# Fitting a minibinder to a SnoaL-like protein

A tryptophan is the only aromatic residue in one patch of the target, a SnoaL-like domain-containing protein from the Terrabacteria group. Here a 64-residue minibinder is varied against this protein, round by round. Each variant is made from, and compared with, the best design so far, called the working design. Every structure, and every gain, loss or tie in binding, is a computational estimate rather than a measurement.

Target sequence: MPTPEPDPTLAMLRRLENAVNAHDLDAVVDCFASDYLNETPAHPARGFTGSEQVRRNWTEIFGGVPDLRARVLRWAVDGDTIWGEWEMVGTRRDGHPHLMRGVIVFGVDDGRAKWSRFYLEPVDDSPVGVEPTVHAQVGAR

Starting binder: MKIVFAAENGEVVWVEEISSGRVYVYYQDKKRNVFTELLKDKEAALKFAETLMKALGVEFKRVN

The two are predicted to dock like this:
């Protein structure tokens, strides 16, 4: 039987989850390569390069949502790529709920995220259902 | 630093110190789920890993 091997992509994902829940800014940043490429395909202007931007982003996030908790709900691994379904919850300083859900796809190199495609979005809990939503999206009469 | 222990049943435990000096213990179960625990230093992490491997009840061997 071949010796089982650890999964470094899932390990990186779990390390990031742990670091976020600890509100440990240095540990969060350490999950990312110095030249990390963050793509946000649903919001292309929000993409960025570099772990220094990760630090700035998470400094603001931890400051704005001091009770933030994150959970990876499910994942799938293919080689060095991992799809994680995330939920992030907390309370903003103005008292409004902070609830984010979505998928983050990470490409992992040397135990760090080298790139991502980031599809994490605020939850819209509107009661409007699927049929009127699709109707409005495609401009039906 | 990365020290890896593996069992024939597919379970893996490993200890990794990251660049910030934090030390993590990881456990990978037979279904390849991974769990992690942050420890204060390498000595604490190795003790935690040893305790974990004893509790799991199968033989682990260092593989690196």

Substitutions always refer to the binder, which begins without a reliable modelled position on the target.

## Round 1: V4L

What happens to binding when the binder carries V4L?

Prediction: Binding probably stays level. Leucine adds a carbon to the side chain of Val4, in the binder's first strand, but neither version docks convincingly. The starting binder remains the working design.

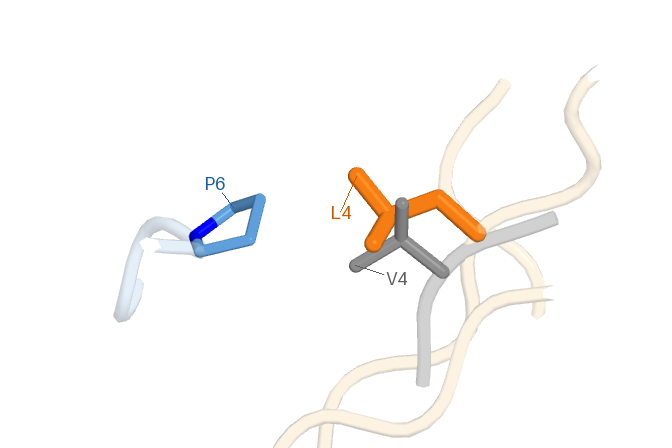
V4L beside target Pro6, with the old side chain gray, the new one orange and target residues blue. Throughout, dashed lines are the polar contacts of just the one model drawn; the text counts only contacts that most of the models share.

## Round 2: E11V and V12I

Is binding increased, decreased or unchanged by E11V with V12I?

Prediction: Essentially unchanged. The binder's second strand loses a negative charge and becomes more hydrophobic, yet the model still finds no dependable placement. Neither substitution is kept.

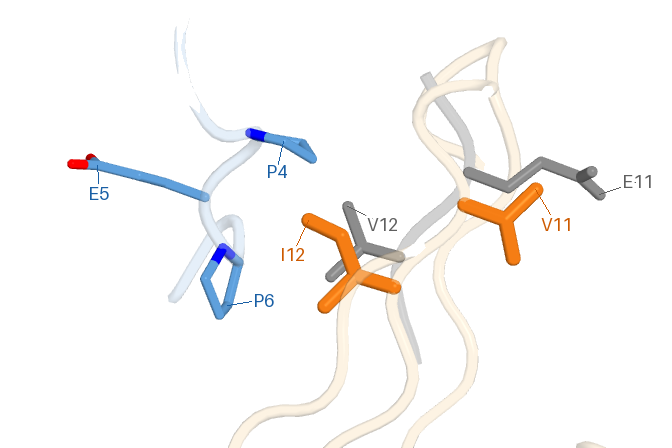
V12I and E11V with target Pro4, Glu5 and Pro6.

## Round 3: V12R and Y24H

Are V12R and Y24H a gain-of-affinity pair?

Prediction: No, they reduce predicted affinity. A long, positive side chain replaces valine in the binder's second strand, and a smaller ring replaces tyrosine in its third. With no trustworthy complex, the loss cannot be traced to a contact, and both are dropped.

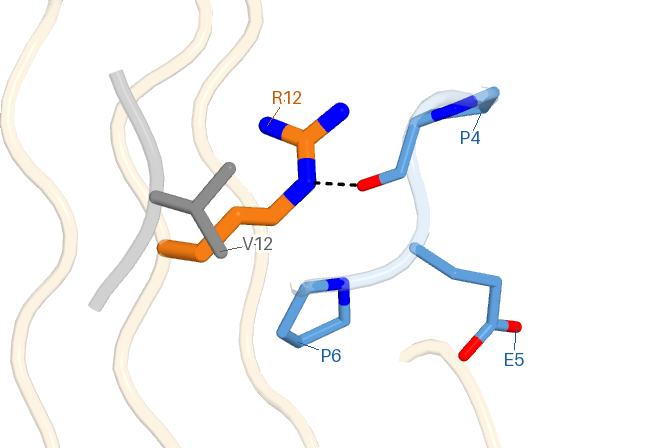
V12R with target Pro4, Glu5 and Pro6.

## Round 4: V34Y

Should I expect V34Y to boost binding?

Prediction: No, expect a decline. Tyrosine puts a bulky ring in place of compact Val34 in the binder's fourth strand. Size may be the problem, but the docking is too uncertain to tell. Valine stays.

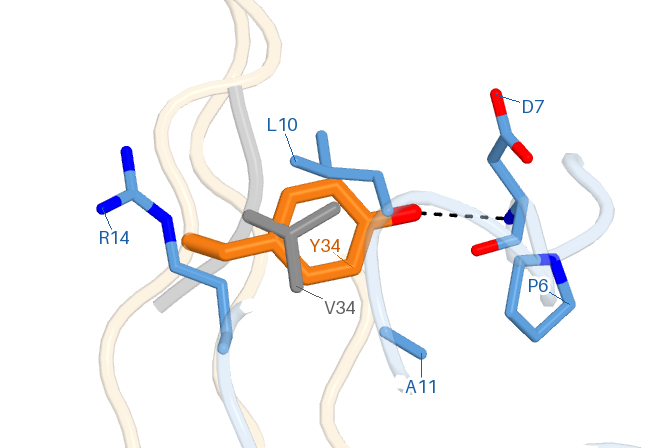
V34Y with target Pro6, Asp7, Leu10, Ala11 and Arg14.

## Round 5: Y26W

Does Y26W undermine the working design?

Prediction: Yes, it weakens modelled binding. Tryptophan enlarges the aromatic side chain at this position in the binder's third strand. Neither version settles on the target, so contacts offer no explanation. Tyrosine is retained.

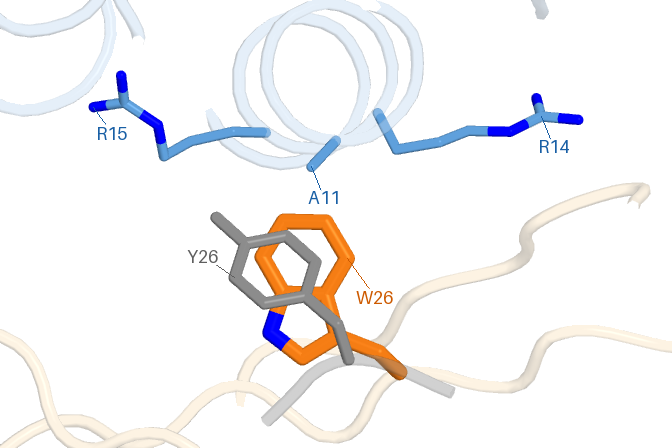
Y26W with target Ala11, Arg14 and Arg15.

## Round 6: V12R and Q28E

What happens to binding when the binder carries V12R and Q28E?

Prediction: Binding probably deteriorates. The pair adds a positive charge to the binder's second strand and a negative one to its third. Placement remains unresolved, the two effects cannot be separated, and both are discarded.

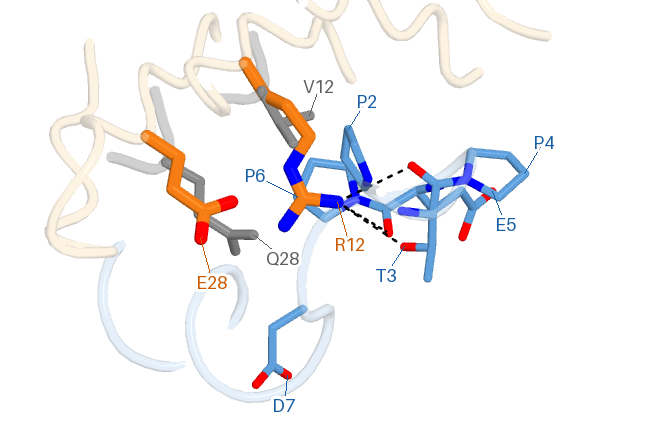
V12R and Q28E with the target stretch from Pro2 to Asp7.

## Round 7: K2L and V12R

How would you classify the effect of K2L with V12R on binding: increased, decreased or unchanged?

Prediction: Decreased. The binder loses a positive charge on its first strand and gains one on its second, still without docking reliably. Every variant with V12R has fared worse, which casts suspicion on the arginine, although it has not been tested alone. Neither substitution stays.

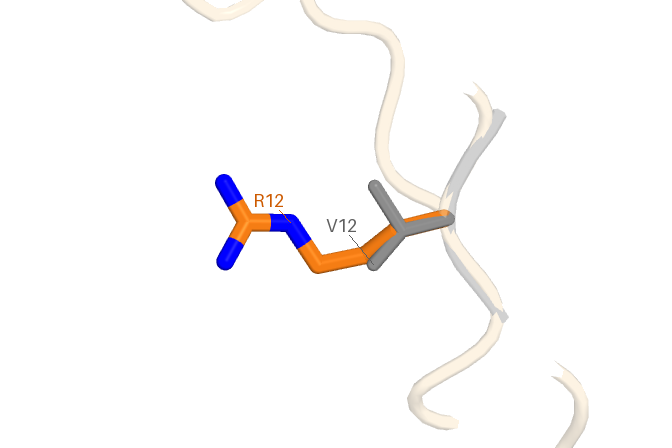
V12R, with the old binder laid onto the new pose and no target residue near enough to draw.

## Round 8: R22I

Is R22I a gain-of-affinity substitution?

Prediction: No, it lowers expected affinity. A branched hydrophobic side chain replaces charged Arg22 in the binder's third strand. Neither placement is secure enough to reveal a cause, and arginine is retained.

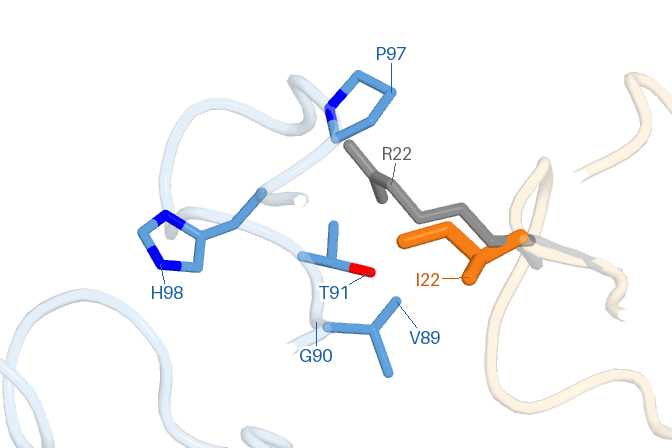
R22I, with the old binder laid onto the new pose, alongside target Val89, Gly90, Thr91, Pro97 and His98.

## Round 9: T36V

Should I expect T36V to boost binding?

Prediction: Yes, a large boost is likely. The binder now takes a well-defined position, with Val36 of its fourth strand resting against Arg14 and Asn18 on a target helix.

Valine has nearly the shape of threonine but carries a methyl in place of the hydroxyl. It plausibly suits the carbon portions of those target side chains, since even arginine has a nonpolar stem. T36V enters the working design.

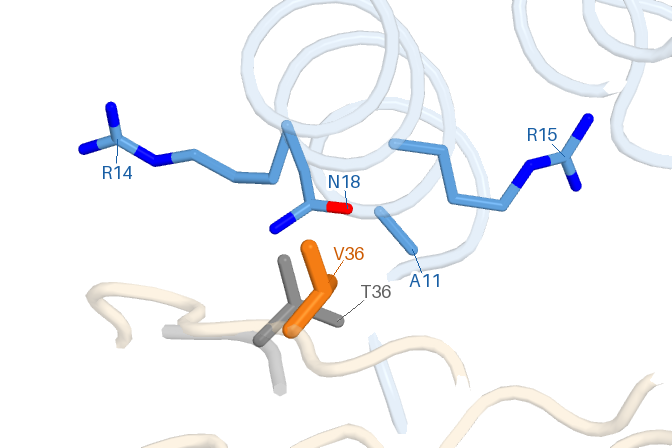
T36V with target Ala11, Arg14, Arg15 and Asn18.

## Round 10: N33M

Does N33M undermine what the working design already does well?

Prediction: Yes, computed binding falls. Asn33, in the binder's fourth strand, only grazes target Leu10, Arg14 and Trp75. Methionine lies against Trp75 but gives up the other light contacts, suggesting that hydrophobic contact with the ring is not enough here. N33M is set aside.

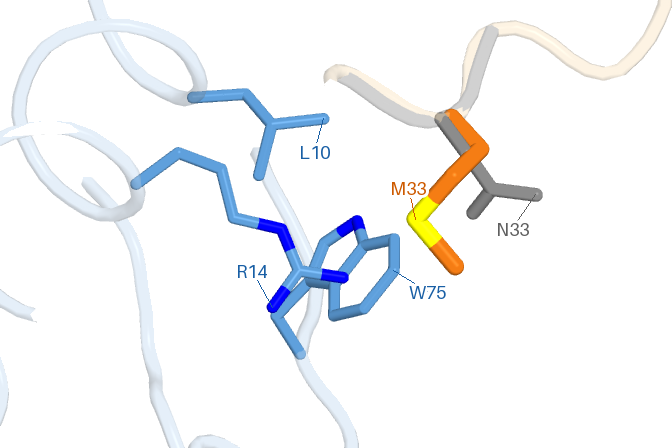
N33M with target Leu10, Arg14 and Trp75.

## Round 11: Y26D and K40P

What happens to binding when the binder carries Y26D and K40P?

Prediction: Binding probably improves, and by a lot. Binder Tyr26 leans on target Ala11 and Arg15, whereas the aspartate replacing it forms a salt bridge with Arg15. Position 40, in a binder loop, makes no lasting target contact as either lysine or proline.

The new charge pair is the likelier cause, but proline could help by stiffening the loop, and neither substitution is tested alone. Both join T36V in the working design.

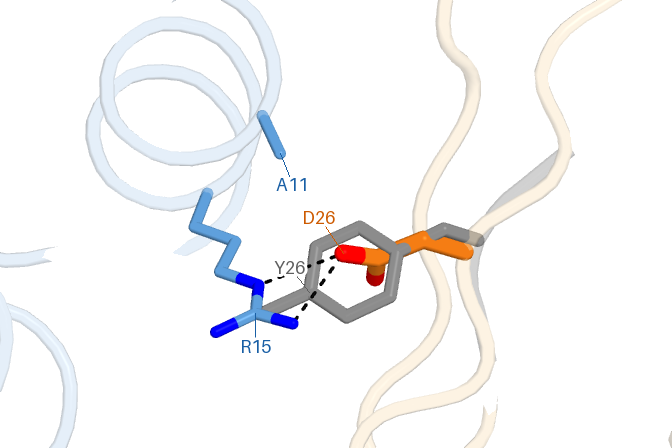
Y26D with target Ala11 and Arg15.

## Round 12: E16F and Q28E

Is binding increased, decreased or unchanged by E16F with Q28E?

Prediction: Greatly decreased. In the working design, Glu16 of the second strand forms a salt bridge with target Arg15, while Gln28 of the third hydrogen-bonds to the target backbone at Glu5 and Asp7. The variant no longer docks reliably. Phenylalanine cannot make a salt bridge and glutamate lacks glutamine's hydrogen-bond donor, so either could contribute. Both are rejected.

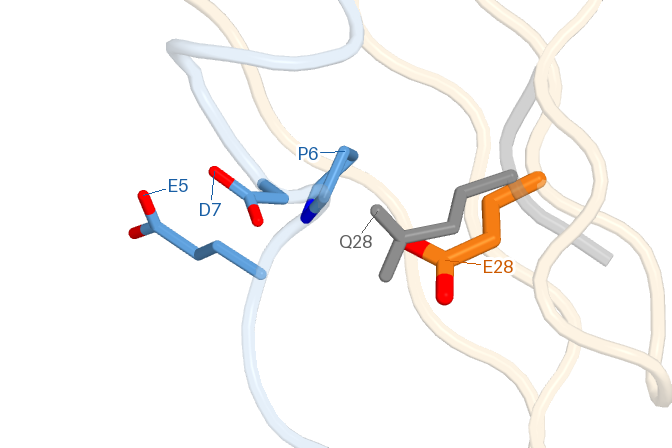
Q28E with target Glu5, Pro6 and Asp7.

## Round 13: Q28E

Is Q28E alone a gain-of-affinity substitution?

Prediction: No, it reduces modelled affinity. Binder Glu28 keeps a hydrogen bond to the backbone of target Asp7 and touches Pro6, but the bond to target Glu5 disappears. Binder Val12 and Trp14 gain packing against that same Glu5, apparently without making up the loss.

An acid may sit poorly beside this already acidic target loop. The decline is milder than in round 12, suggesting that E16F does additional harm there. Glutamine stays.

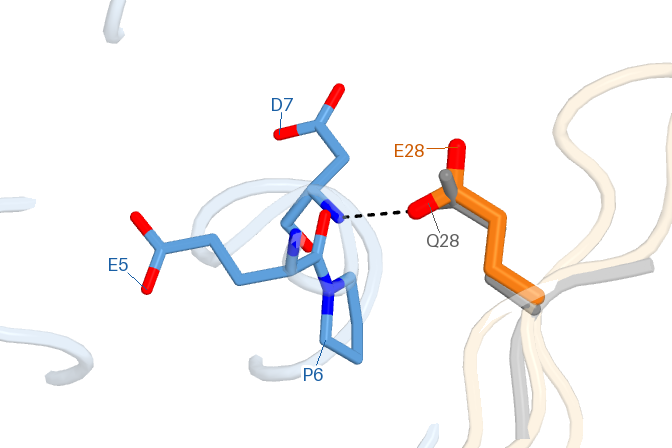
Q28E beside target Glu5, Pro6 and Asp7.

## Round 14: N33E

Should I expect N33E to boost binding?

Prediction: Yes, a boost is likely. Where binder Asn33 merely brushes the target, glutamate forms a salt bridge with target Arg14 and both packs against and hydrogen-bonds to target Trp75.

Methionine also reaches that ring in round 10, so the advantage probably comes from the carboxylate, which can pair with arginine and accept a hydrogen bond from the indole NH. N33E joins the working design.

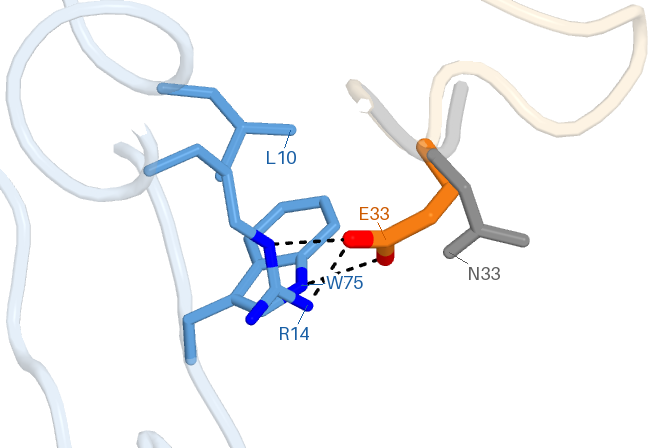
N33E with target Leu10, Arg14 and Trp75.

## Round 15: D26G

Does D26G undermine what the working design already does well?

Prediction: Yes, expected binding drops sharply. Glycine removes the salt bridge from binder Asp26 to target Arg15. Binder Glu16 also loses its bridge to that arginine, and binder Val4 and Val12 come away from target Pro6.

New contacts appear, from binder Lys2 to target Glu5, binder Ile18 to target Ala27, and binder Tyr24 to the backbone of target Arg15, but they do not compensate. Aspartate seems to hold the wider interface in place, although glycine may also loosen the strand. D26G is discarded.

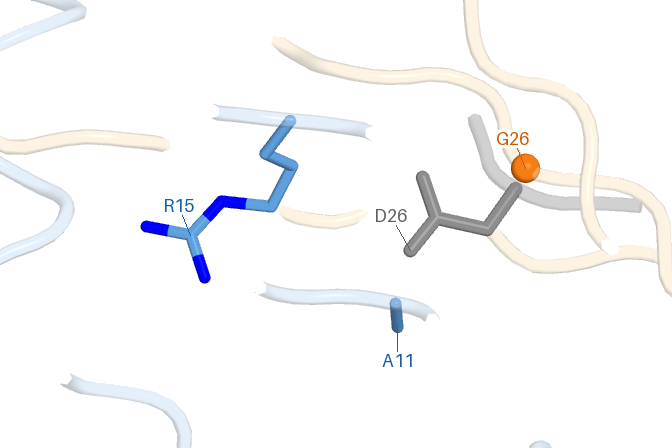
D26G with target Ala11 and Arg15.

## Round 16: K31R

What happens to binding when the binder carries K31R?

Prediction: Binding probably stays level. Neither lysine nor arginine at this binder loop position keeps in contact with the target, and the positive charge is conserved, which may explain the tie. The working design keeps lysine.

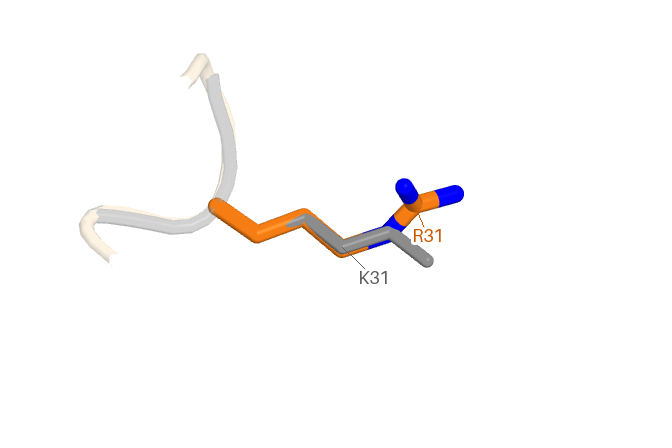
K31R, with no target residue close enough to draw.

## Round 17: A7L

How would you classify the effect of A7L on binding: increased, decreased or unchanged?

Prediction: Greatly decreased. Ala7, in the binder's first strand, makes only glancing contact with target Pro4, and with leucine the binder loses its defined placement. The larger side chain may crowd the target loop or the binder's own fold, but so faint a contact leaves the cause open. Alanine stays.

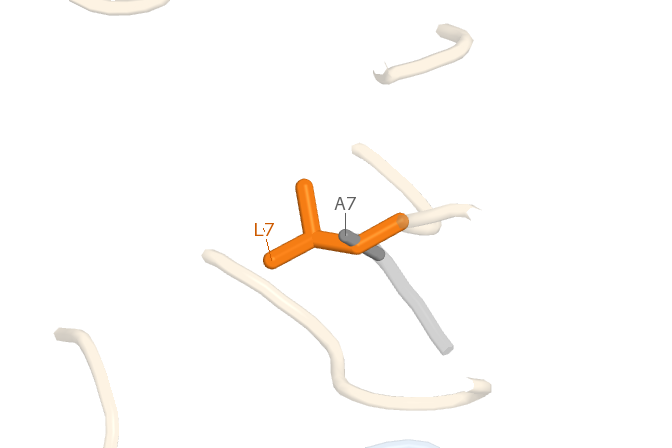
A7L, with the variant laid onto the earlier design's pose and no target residue near enough to draw.

## Round 18: Q28N

Is Q28N a gain-of-affinity substitution?

Prediction: No, predicted affinity falls steeply. Gln28 in the working design hydrogen-bonds to the backbone of target Asp7, while the variant has no dependable docking. Asparagine offers the same amide on a side chain one carbon shorter, so reach probably matters. That fits the milder loss in round 13, where glutamate preserves the length. Glutamine is retained.

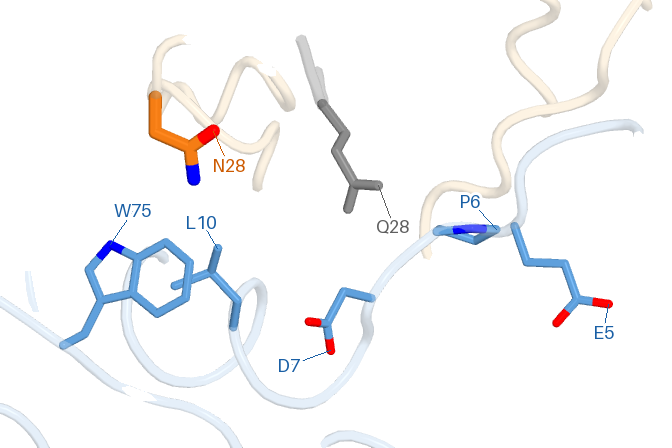
Q28N, with the variant laid onto the earlier design's pose, beside target Glu5, Pro6, Asp7, Leu10 and Trp75.

## The resulting design

The best design overall comes from round 14 and carries Y26D, N33E, T36V and K40P. It is predicted to bind far better than the starting binder, through a confidently modelled interface.

Final binder: MKIVFAAENGEVVWVEEISSGRVYVDYQDKKREVFVELLPDKEAALKFAETLMKALGVEFKRVN

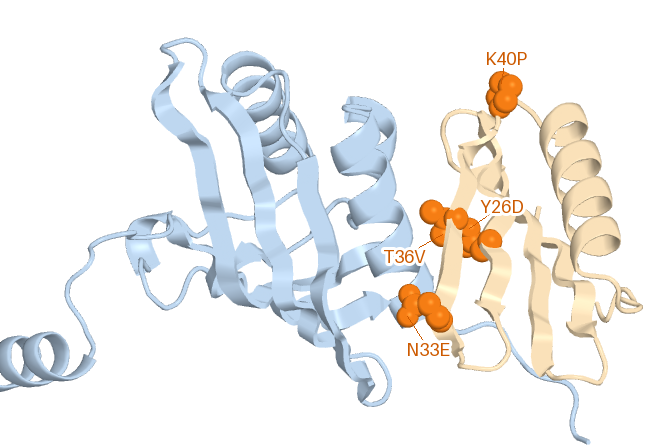
The whole final complex, with the target pale blue, the binder pale orange and side chains that differ from the start shown as orange spheres.

## What this target wants from a binder

The predictions favor a sheet that presents acids to the arginines of the target helix. Binder Glu16 and Asp26 pair with target Arg15, while binder Glu33 engages target Arg14 and Trp75. Beside these charges they favor compact hydrophobic side chains, with binder Val34 against target Leu10, Ala11 and Arg14, and binder Val36 against target Arg14, Arg15 and Asn18.

Along the target's N-terminal loop, the preferred residue at binder position 28 is glutamine, neutral and long enough to reach the backbone of target Asp7. Binder Val4, Ala6, Val12 and Trp14 provide a nonpolar surface for target Pro4 and Pro6. Elsewhere in the model, binder Arg22 pairs with target Asp24 and binder Ser19 hydrogen-bonds to target Asp30, though neither contact is tested in a well-docked design.

The predictions argue against removing the acids that face target Arg15, shortening or charging binder Gln28, offering target Trp75 only a hydrophobic side chain, or adding bulk at binder Ala7.